# Substitutions in an antibody Fv modelled against the DED domain of human caspase-10

Target sequence: SFREKLLIIDSNLGVQDVENLKFLCIGLVPNKKLEKSSSASDVFEHLLAEDLLSEEDPFFLAELLYIIRQKKLLQHLNC

Starting Fv: VH: QVQLVQSGAEVKKPGASVKVSCKASGYTVTDYFIHWVRQAPGQGLEWVGWIYLTKDLEFYAQKFRGRVTMTRDTSISTAYMELSRLRSDDTAVYYCARADYGGDSTPFYLDPWGRGTLVTVSS VL: QAVLTQPPSVSGAPGQRVTISCTGSSSKRRSFRGGHWYQQLPGTAPKLLIYENNKRPSGVPDRFSGSKSGTSASLAITGLQAEDEADYYCQSGGRVPLATVFGGGTQLTVL

Modelled complex:
Amino acid sequence: SFREKLLIIDSNLGVQDVENLKFLCIGLVPNKKLEKSSSASDVFEHLLAEDLLSEEDPFFLAELLYIIRQKKLLQHLNC
Amino acid sequence: QVQLVQSGAEVKKPGASVKVSCKASGYTVTDYFIHWVRQAPGQGLEWVGWIYLTKDLEFYAQKFRGRVTMTRDTSISTAYMELSRLRSDDTAVYYCARADYGGDSTPFYLDPWGRGTLVTVSS
Amino acid sequence: QAVLTQPPSVSGAPGQRVTISCTGSSSKRRSFRGGHWYQQLPGTAPKLLIYENNKRPSGVPDRFSGSKSGTSASLAITGLQAEDEADYYCQSGGRVPLATVFGGGTQLTVL
């Protein structure tokens, strides 16, 4: 499922990757929610809630993964 | 206050590469982006990408991916943009511009701008 | 990607008011994000004129003002002067929030 693919992506991201994802989401996810996020999965849930991520529209996450040099993880997304 | 000083004009042949520098002076804040924006003769502004100086992050407009590399040397407060496999339509003035990190406003505004570096690609 | 539409040219007589529009394309995933304006005098680098919709940097006269409504931004210049003859560009975000897109530019002629 799509949620399982997101968990796989999360499992391949370290602490610095998560901090970079949070940084790149400034202005799109409320800062209070970003401050409370400790995992990539937390960030993904906020992106889903903000309608910035869905199975049909994974392109923003794909760009984020490219920026943080995790483009191999794009294989898990339909883009 | 803060000034961005760019390297001098370049004349290149098709197929070559060019590396333009952008040195920040007069202010030592290290928590900012350097954006690169080009302008072909008689044309508008075209965003090339950005590099963030205190994190190892850069982002390129899709048109330039595979040909552009942005790097930095924080010890001298300098950002670089290298464009490879030059074509005649890469002839443009290449500007660097600073965007500060912080606040809730995105995209961040660009201030100041460098004076530009003319890159001419001709056979 | 986002497209920002500006009129290619506008004109006005000295002392008059002109406005320059900047309209983003409608997108189901993105609203217009921007409100930064740049002035480019002939032969010079762009200069920040308005930021965050309606704020002026130090040194920009109050006859320059900006506003935003929905997917559009507008730059207004009152008391038009000969030195205002320049190109004007709006800026908005792209697909990633830190990406940027410029409008095509508007050439202002002072008659």
């Amino acid at each position: 499922s799509f949620r399982e693919k997101l968990l796989i992506i999360d499992s391949n991201l370290g602490v610095q990757d998560v901090e970079n994802l949070k940084f790149l989401c400034i202005g799109l996810v409320p800062n209070k929610k970003l401050e409370k996020s400790s995992s990539a999965s937390d960030v993904f849930e906020h992106l889903l809630a903000e309608d910035l991520l869905s199975e049909e529209d994974p392109f923003f996450l794909a760009e984020l993964l490219y920026i943080i040099r995790q483009k191999k993880l794009l294989q898990h997304l339909n883009c | 206050q803060v000034q961005l000083v760019q390297s001098g004009a370049e004349v290149k042949k098709p197929g070559a590469s060019v590396k333009v520098s952008c040195k920040a002076s007069g202010y030592t804040v290290t928590d900012y982006f350097i954006h690169w924006v080009r302008q072909a003769p008689g044309q508008g502004l075209e965003w090339v990408g950005w590099i963030y100086l205190t994190k190892d992050l850069e982002f390129y407009a899709q048109k330039f991916r595979g040909r552009v590399t942005m790097t930095r040397d924080t010890s001298i407060s300098t950002a670089y943009m290298e464009l490879s496999r030059l074509r005649s339509d890469d002839t443009a003035v290449y500007y660097c511009a600073r965007a500060d990190y912080g606040g809730d406003s995105t995209p961040f505004y660009l201030d100041p701008w460098g004076r530009g570096t003319l890159v001419t690609v001709s056979s | 990607q986002a497209v920002l539409t500006q009129p290619p040219s506008v004109s006005g007589a000295p002392g008059q008011r002109v406005t320059i529009s900047c309209t983003g394309s409608s997108s189901k995933r993105r609203s217009f994000r921007g409100g930064h304006w740049y002035q480019q005098l002939p032969g010079t680098a762009p200069k920040l004129l308005i930021y965050e919709n309606n704020k002026r940097p130090s040194g920009v006269p109050d006859r320059f003002s900006g506003s935003k409504s929905g997917t559009s931004a507008s730059l207004a210049i009152t008391g038009l002067q000969a030195e205002d003859e320049a190109d004007y560009y709006c800026q908005s975000g792209g697909r990633v929030p830190l990406a940027t897109v410029f409008g095509g530019g508007t050439q202002l002629t002072v008659l």

The starting Fv covered a hydrophobic patch of the target comprising Phe23, Leu24, Phe60 and Ile67, with salt bridges to target Asp57, Glu63 and Arg69. Antibody positions are labelled heavy-chain or light-chain and numbered sequentially along each chain; residues without a chain label belong to the target. All structures and effects on binding were computed, not measured.

Trial 1. Heavy-chain Gly103Met replaced a CDR-H3 residue that had no stable target contact. The result was a predicted gain, and the variant became the working design. The methionine only grazed Ile26 and Gly27, and light-chain Arg29 lost its salt bridge to Asp57, so the contacts did not explain the gain.

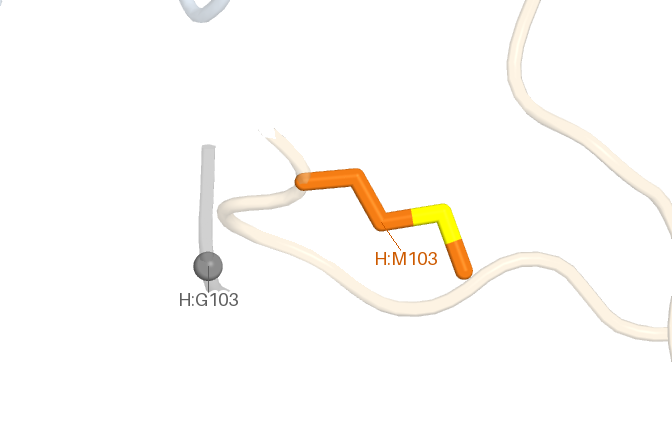
Heavy-chain Gly103Met, with the old side chain gray and the new one orange; target residues, blue in close-ups, are here too distant to be drawn. The close-ups each come from a single predicted structure, whose polar contacts are dashed; the description keeps to bonds found in a majority of the models.

Trial 2. Heavy-chain Asp104Tyr exchanged an aspartate that brushed Gly27 and Asn31 for an aromatic residue. Predicted binding was about the same, and the substitution was not kept. The tyrosine scarcely reached Gly27, probably burying little of its ring.

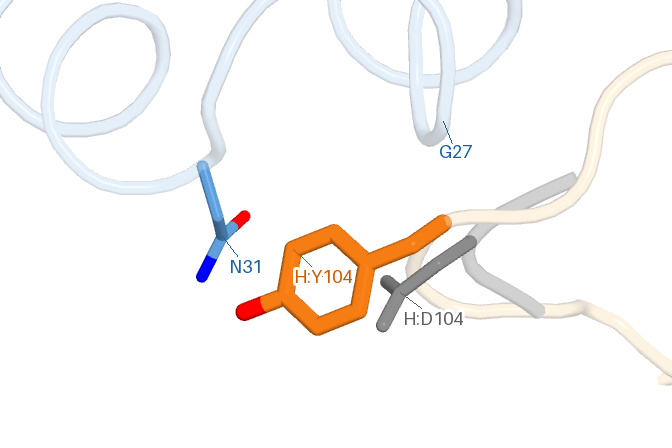
Heavy-chain Asp104Tyr with target Gly27 and Asn31.

Trial 3. Heavy-chain Asp104His altered the same lightly contacting residue. The modelled interaction was essentially unchanged, and aspartate stayed. Histidine made equally marginal contact with Gly27 and Asn31, suggesting a tolerant position at the rim.

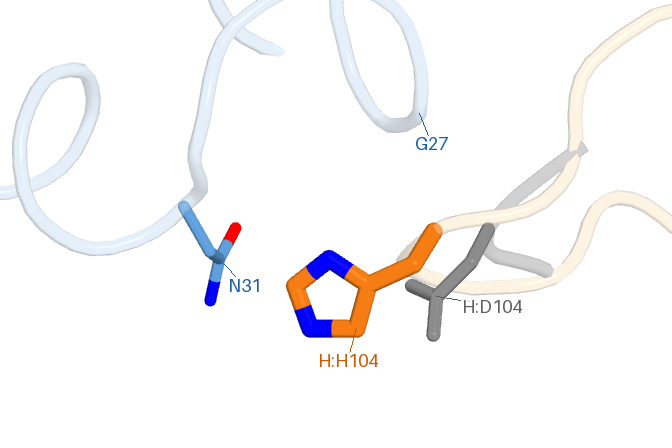
Heavy-chain Asp104His with target Gly27 and Asn31.

Trial 4. Heavy-chain Glu58Asp shortened a CDR-H2 side chain that formed a salt bridge with Arg69. There was no clear predicted gain or loss, so glutamate remained. Aspartate preserved the bridge, which apparently accommodated either length.

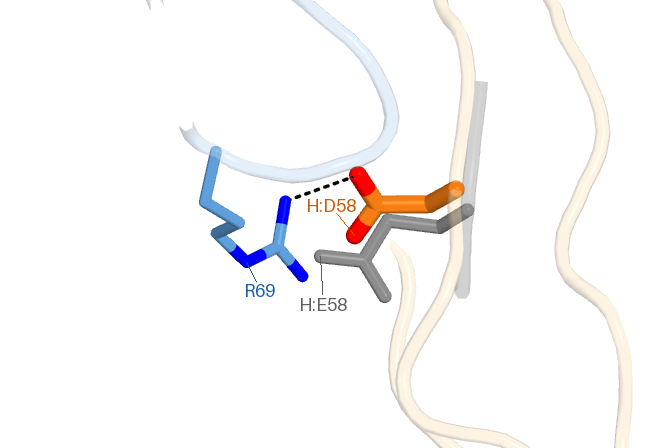
Heavy-chain Glu58Asp with target Arg69.

Trial 5. Light-chain Val96Arg/Pro97Ser/Leu98Gln made three CDR-L3 residues polar. The valine had rested against Glu63, the proline against Leu28 and Phe60, and the leucine against Leu24 and Phe60. The variant was predicted to bind better and was carried forward. Arginine formed salt bridges with Asp51 and Asp57 and hydrogen-bonded to the Asp51 backbone, while serine bonded to Glu63. Glutamine bonded to the Leu24 backbone, lay against Ile67 and engaged Glu63 through its own backbone. A better match to this acidic surface probably outweighed the lost bridge between heavy-chain Arg65 and Glu63, although no single substitution could be credited.

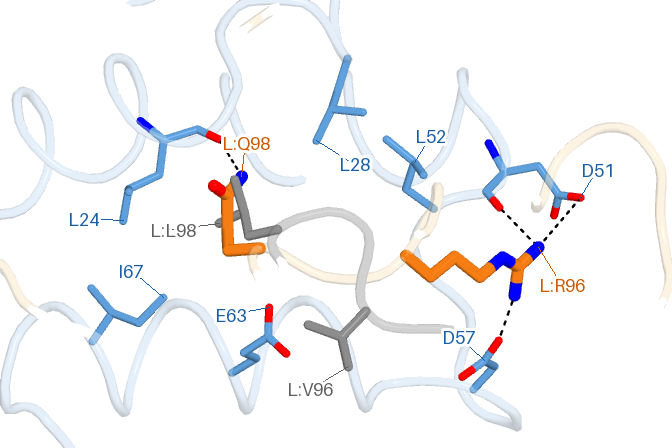
Light-chain Val96Arg and Leu98Gln with target residues including Leu24, Asp51, Asp57 and Glu63.

Trial 6. Heavy-chain Lys55Arg changed a CDR-H2 residue lying against Phe23. By the model, binding was about as likely as before, and lysine was retained. Arginine kept that contact and added a hydrogen bond to Asn20, perhaps worth little in competition with water.

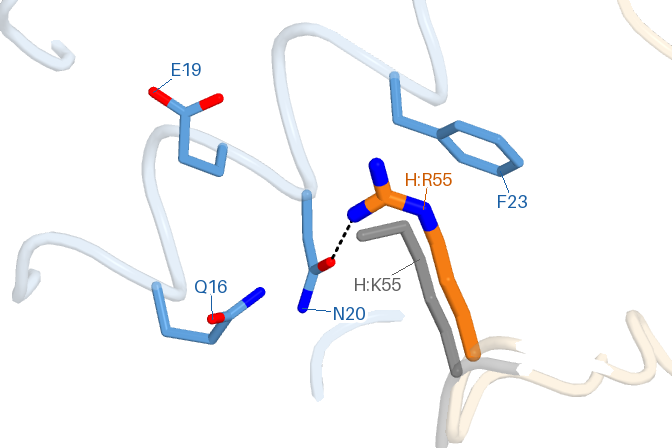
Heavy-chain Lys55Arg with target Gln16, Glu19, Asn20 and Phe23.

Trial 7. Heavy-chain Glu58Asn was paired with light-chain Arg95His. The glutamate had bridged to Arg69; the arginine had touched Leu52 and bonded to the Glu50 and Asp51 backbones. Predicted binding held level, and neither was adopted. Asparagine merely skimmed Ile67 and Arg69, and histidine made no lasting contact. The old interactions were perhaps dispensable, or offset by new ones such as a salt bridge from light-chain Lys28 to Asp51.

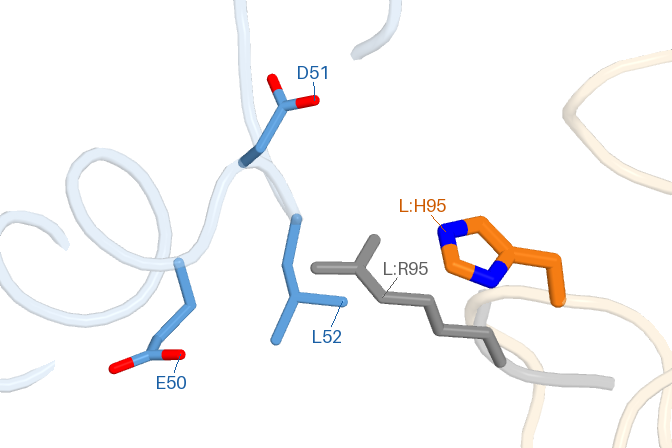
Light-chain Arg95His with target Glu50, Asp51 and Leu52.

Trial 8. Heavy-chain Tyr52Phe/Lys55Thr changed two residues touching Phe23, while light-chain Arg96Tyr replaced the partner of Asp51 and Asp57. A large predicted loss followed, and the set was discarded. Both heavy-chain residues still met Phe23, but the Fv shifted, placing the new tyrosine among Leu24, Phe60, Leu64 and Ile67. Heavy-chain Phe33 left Phe23 and heavy-chain Trp50 left Leu24. Disturbed central packing was a plausible cause, not assignable to one substitution.

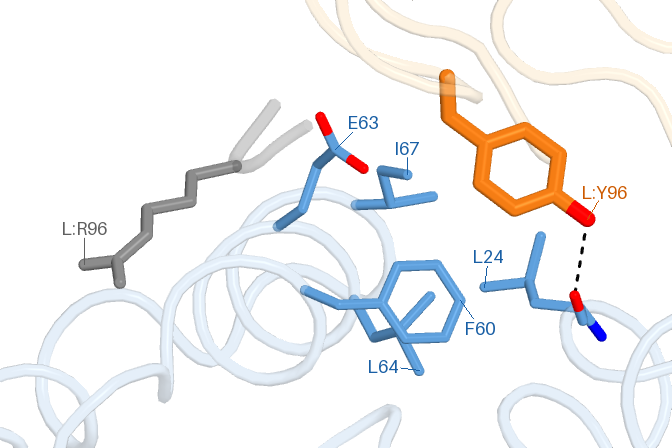
Light-chain Arg96Tyr with target Leu24, Phe60, Glu63, Leu64 and Ile67, the old binder superposed on the new pose.

Trial 9. Light-chain Arg33Ile/Arg96Phe/Gln98Glu replaced, respectively, a faint contact with Leu28, the partner of Asp51 and Asp57, and the residue bonding to Leu24 and Glu63. The modelled interaction became much weaker, and the working design stood. In a shifted pose, phenylalanine lay on Phe23 and Leu24, while isoleucine and glutamate had no stable contacts. Glutamate's side chain cannot donate glutamine's hydrogen bond, and the more negative binder probably suited the acidic surface poorly.

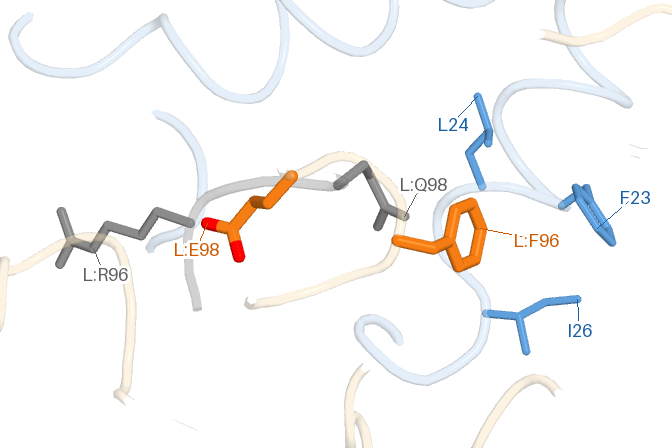
Light-chain Arg96Phe and Gln98Glu with target Phe23, Leu24 and Ile26, the old binder superposed on the new pose.

Trial 10. Heavy-chain Lys55Arg/Met103Arg replaced the lysine on Phe23 and a methionine grazing Gly27. The pair gave a slight predicted gain and entered the working design. Heavy-chain Arg55 again bonded to Asn20, whereas heavy-chain Arg103 only brushed Ile26. Because the first substitution alone had been neutral, the gain presumably required the second, though its contacts offered no explanation.

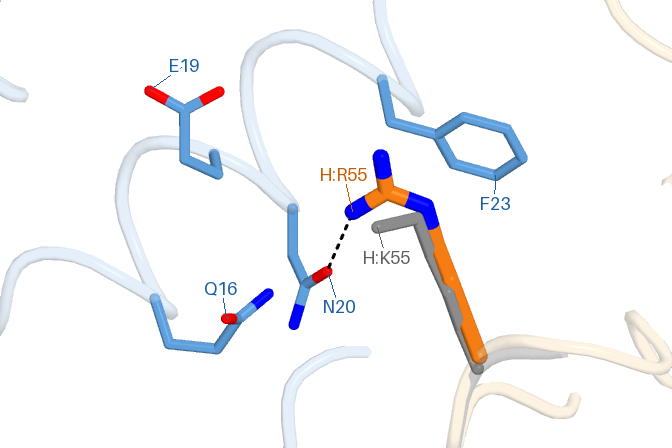
Heavy-chain Lys55Arg beside target Gln16, Glu19, Asn20 and Phe23.

Trial 11. Heavy-chain Leu57His accompanied light-chain Arg95Asn/Gln98Met. The leucine had contacted Asn20, Phe23, Ile67 and Ile68; the arginine, Glu50 and Leu52; and the glutamine, Leu24, Glu63 and Ile67. The variant was far less likely to bind, by the model, and was dropped. Histidine lost Ile68, asparagine scarcely reached Leu52, and methionine met Phe60, Leu64 and Ile67 without bonding to the Leu24 backbone. That missing bond may have contributed, as may the separation of heavy-chain Phe33 and Trp50 from target Phe23 and Leu24.

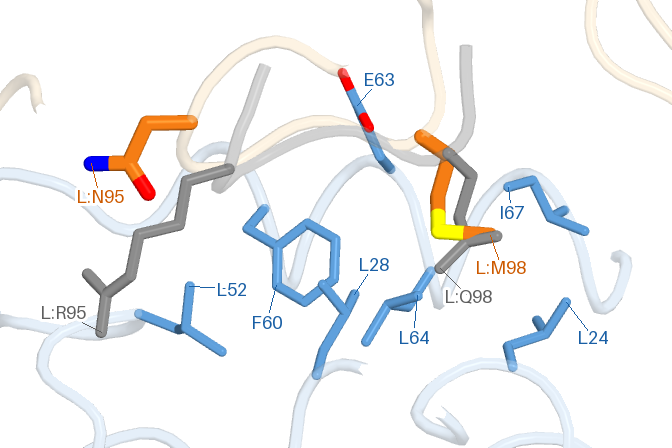
Light-chain Arg95Asn and Gln98Met with target residues including Leu24, Leu52, Phe60 and Glu63.

Trial 12. Heavy-chain Arg55Trp/Phe59Leu/Tyr101Ile altered the arginine on Asn20 and Phe23, the phenylalanine on Glu63, Tyr66 and Ile67, and the tyrosine on Phe23 and Ile26. This design was predicted to bind far worse and was not retained. The pose moved, tryptophan made no hydrogen bond to Asn20, leucine missed Tyr66, and isoleucine hardly reached Phe23. The two smaller aliphatic side chains probably covered the patch less well than the rings had, though their effects were not isolated.

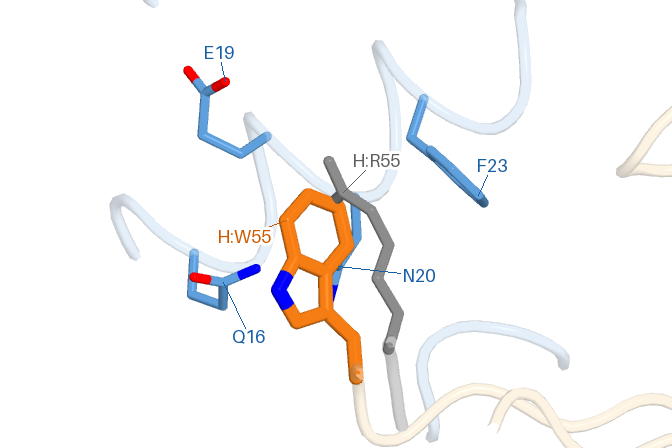
Heavy-chain Arg55Trp with target Gln16, Glu19, Asn20 and Phe23.

Trial 13. Heavy-chain Thr54Asn/Ala99Gln/Thr106Arg changed two residues without stable target contacts and a third that skimmed Ile26, Gly27 and Leu28. The modelled interaction grew stronger, and all three were carried forward. Asparagine and glutamine remained off the target, but arginine hydrogen-bonded to the Leu24 backbone, and heavy-chain Tyr101 gained a bond to the Phe23 backbone. These bonds were a plausible cause, although the other two substitutions may have helped by shaping the loops.

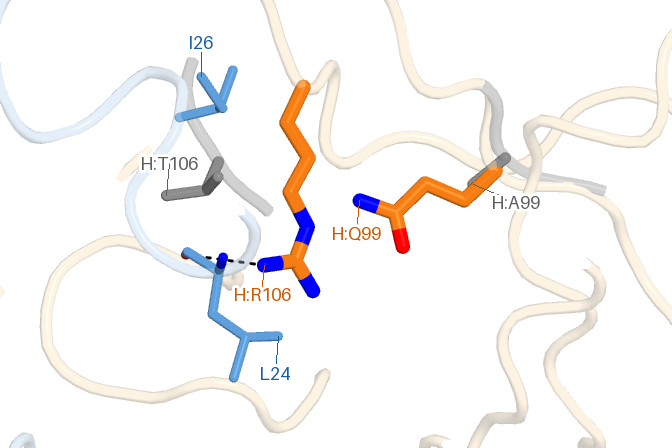
Heavy-chain Ala99Gln and Thr106Arg with target Leu24 and Ile26, the old binder superposed on the new pose.

Trial 14. Light-chain Arg96Lys replaced an arginine that by now held only its bond to the Asp51 backbone. Predicted binding hardly moved, and arginine stayed. Lysine kept the bond, touched Leu52 and bridged to Asp57, apparently serving as an equivalent cation.

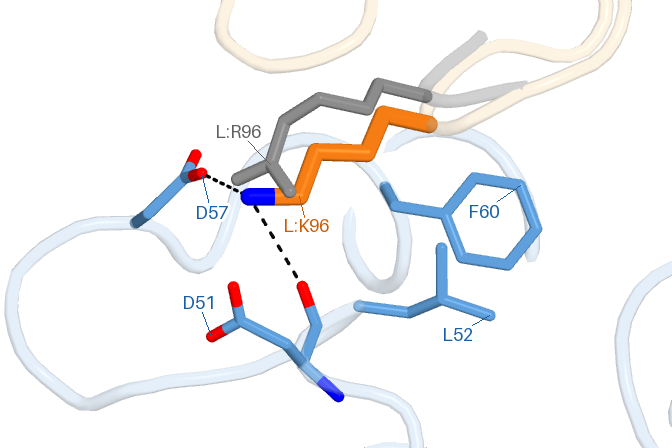
Light-chain Arg96Lys with target Asp51, Leu52, Asp57 and Phe60.

Trial 15. Light-chain Arg96Tyr replaced the same partner of Asp51, this time as a single substitution. The variant was predicted to bind about equally well and was not adopted. Tyrosine rested on Leu52, while light-chain Arg29 and Arg30 engaged target Asp51 and Asp57, possibly compensating. The loss in trial 8 therefore probably depended on the accompanying substitutions or the earlier background.

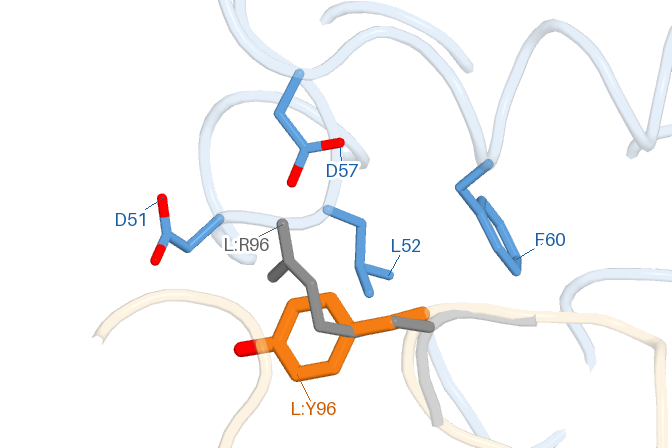
Light-chain Arg96Tyr with target Asp51, Leu52, Asp57 and Phe60.

Trial 16. Heavy-chain Asp104Thr replaced an aspartate that now hydrogen-bonded to Asn31. The model indicated no appreciable change, leaving the working design in place. Threonine touched Asn31 and bonded to it through its own backbone, again suggesting that side-chain identity mattered little here.

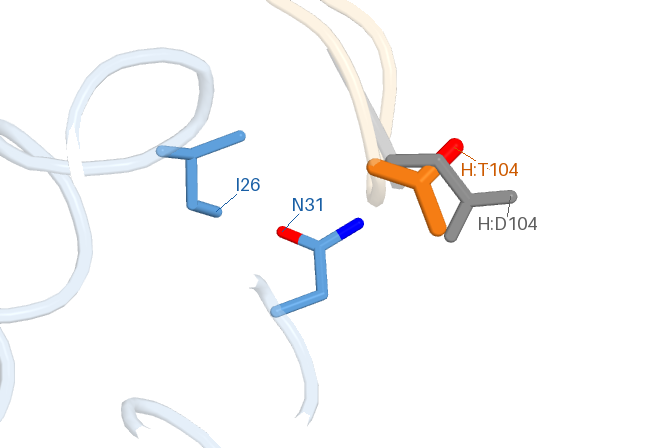
Heavy-chain Asp104Thr with target Ile26 and Asn31.

The best design came from trial 13 and was predicted to bind far better than the starting Fv, with a confidently modelled interface. It carried heavy-chain Thr54Asn/Lys55Arg/Ala99Gln/Gly103Arg/Thr106Arg and light-chain Val96Arg/Pro97Ser/Leu98Gln.

Final Fv: VH: QVQLVQSGAEVKKPGASVKVSCKASGYTVTDYFIHWVRQAPGQGLEWVGWIYLNRDLEFYAQKFRGRVTMTRDTSISTAYMELSRLRSDDTAVYYCARQDYGRDSRPFYLDPWGRGTLVTVSS VL: QAVLTQPPSVSGAPGQRVTISCTGSSSKRRSFRGGHWYQQLPGTAPKLLIYENNKRPSGVPDRFSGSKSGTSASLAITGLQAEDEADYYCQSGGRRSQATVFGGGTQLTVL

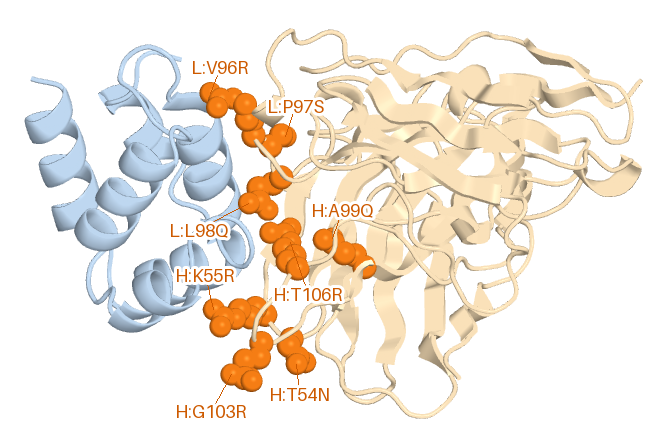
The final complex, with the target pale blue, the binder pale orange and side chains differing from the start as orange spheres.

Overall, the predictions favored aromatic and hydrophobic cover over target Phe23, Leu24 and Ile67, supplied by heavy-chain Phe33, Trp50, Tyr52, Leu57, Phe59 and Tyr101. Around this core, they favored designs with hydrogen-bond donors to the Leu24 backbone (light-chain Gln98 and heavy-chain Arg106) and a small polar partner for Glu63 (light-chain Ser97). Basic light-chain residues faced Asp51 and Asp57, and acidic heavy-chain residues faced Arg69, although light-chain position 96 and heavy-chain position 58 could each lose their charge without predicted cost in some backgrounds. Heavy-chain position 104 tolerated every replacement tried. The predictions argued against combinations that removed core rings, replaced light-chain Gln98 with a non-donor or pulled heavy-chain Trp50 off Leu24, with the caveat that every large loss involved three substitutions at once.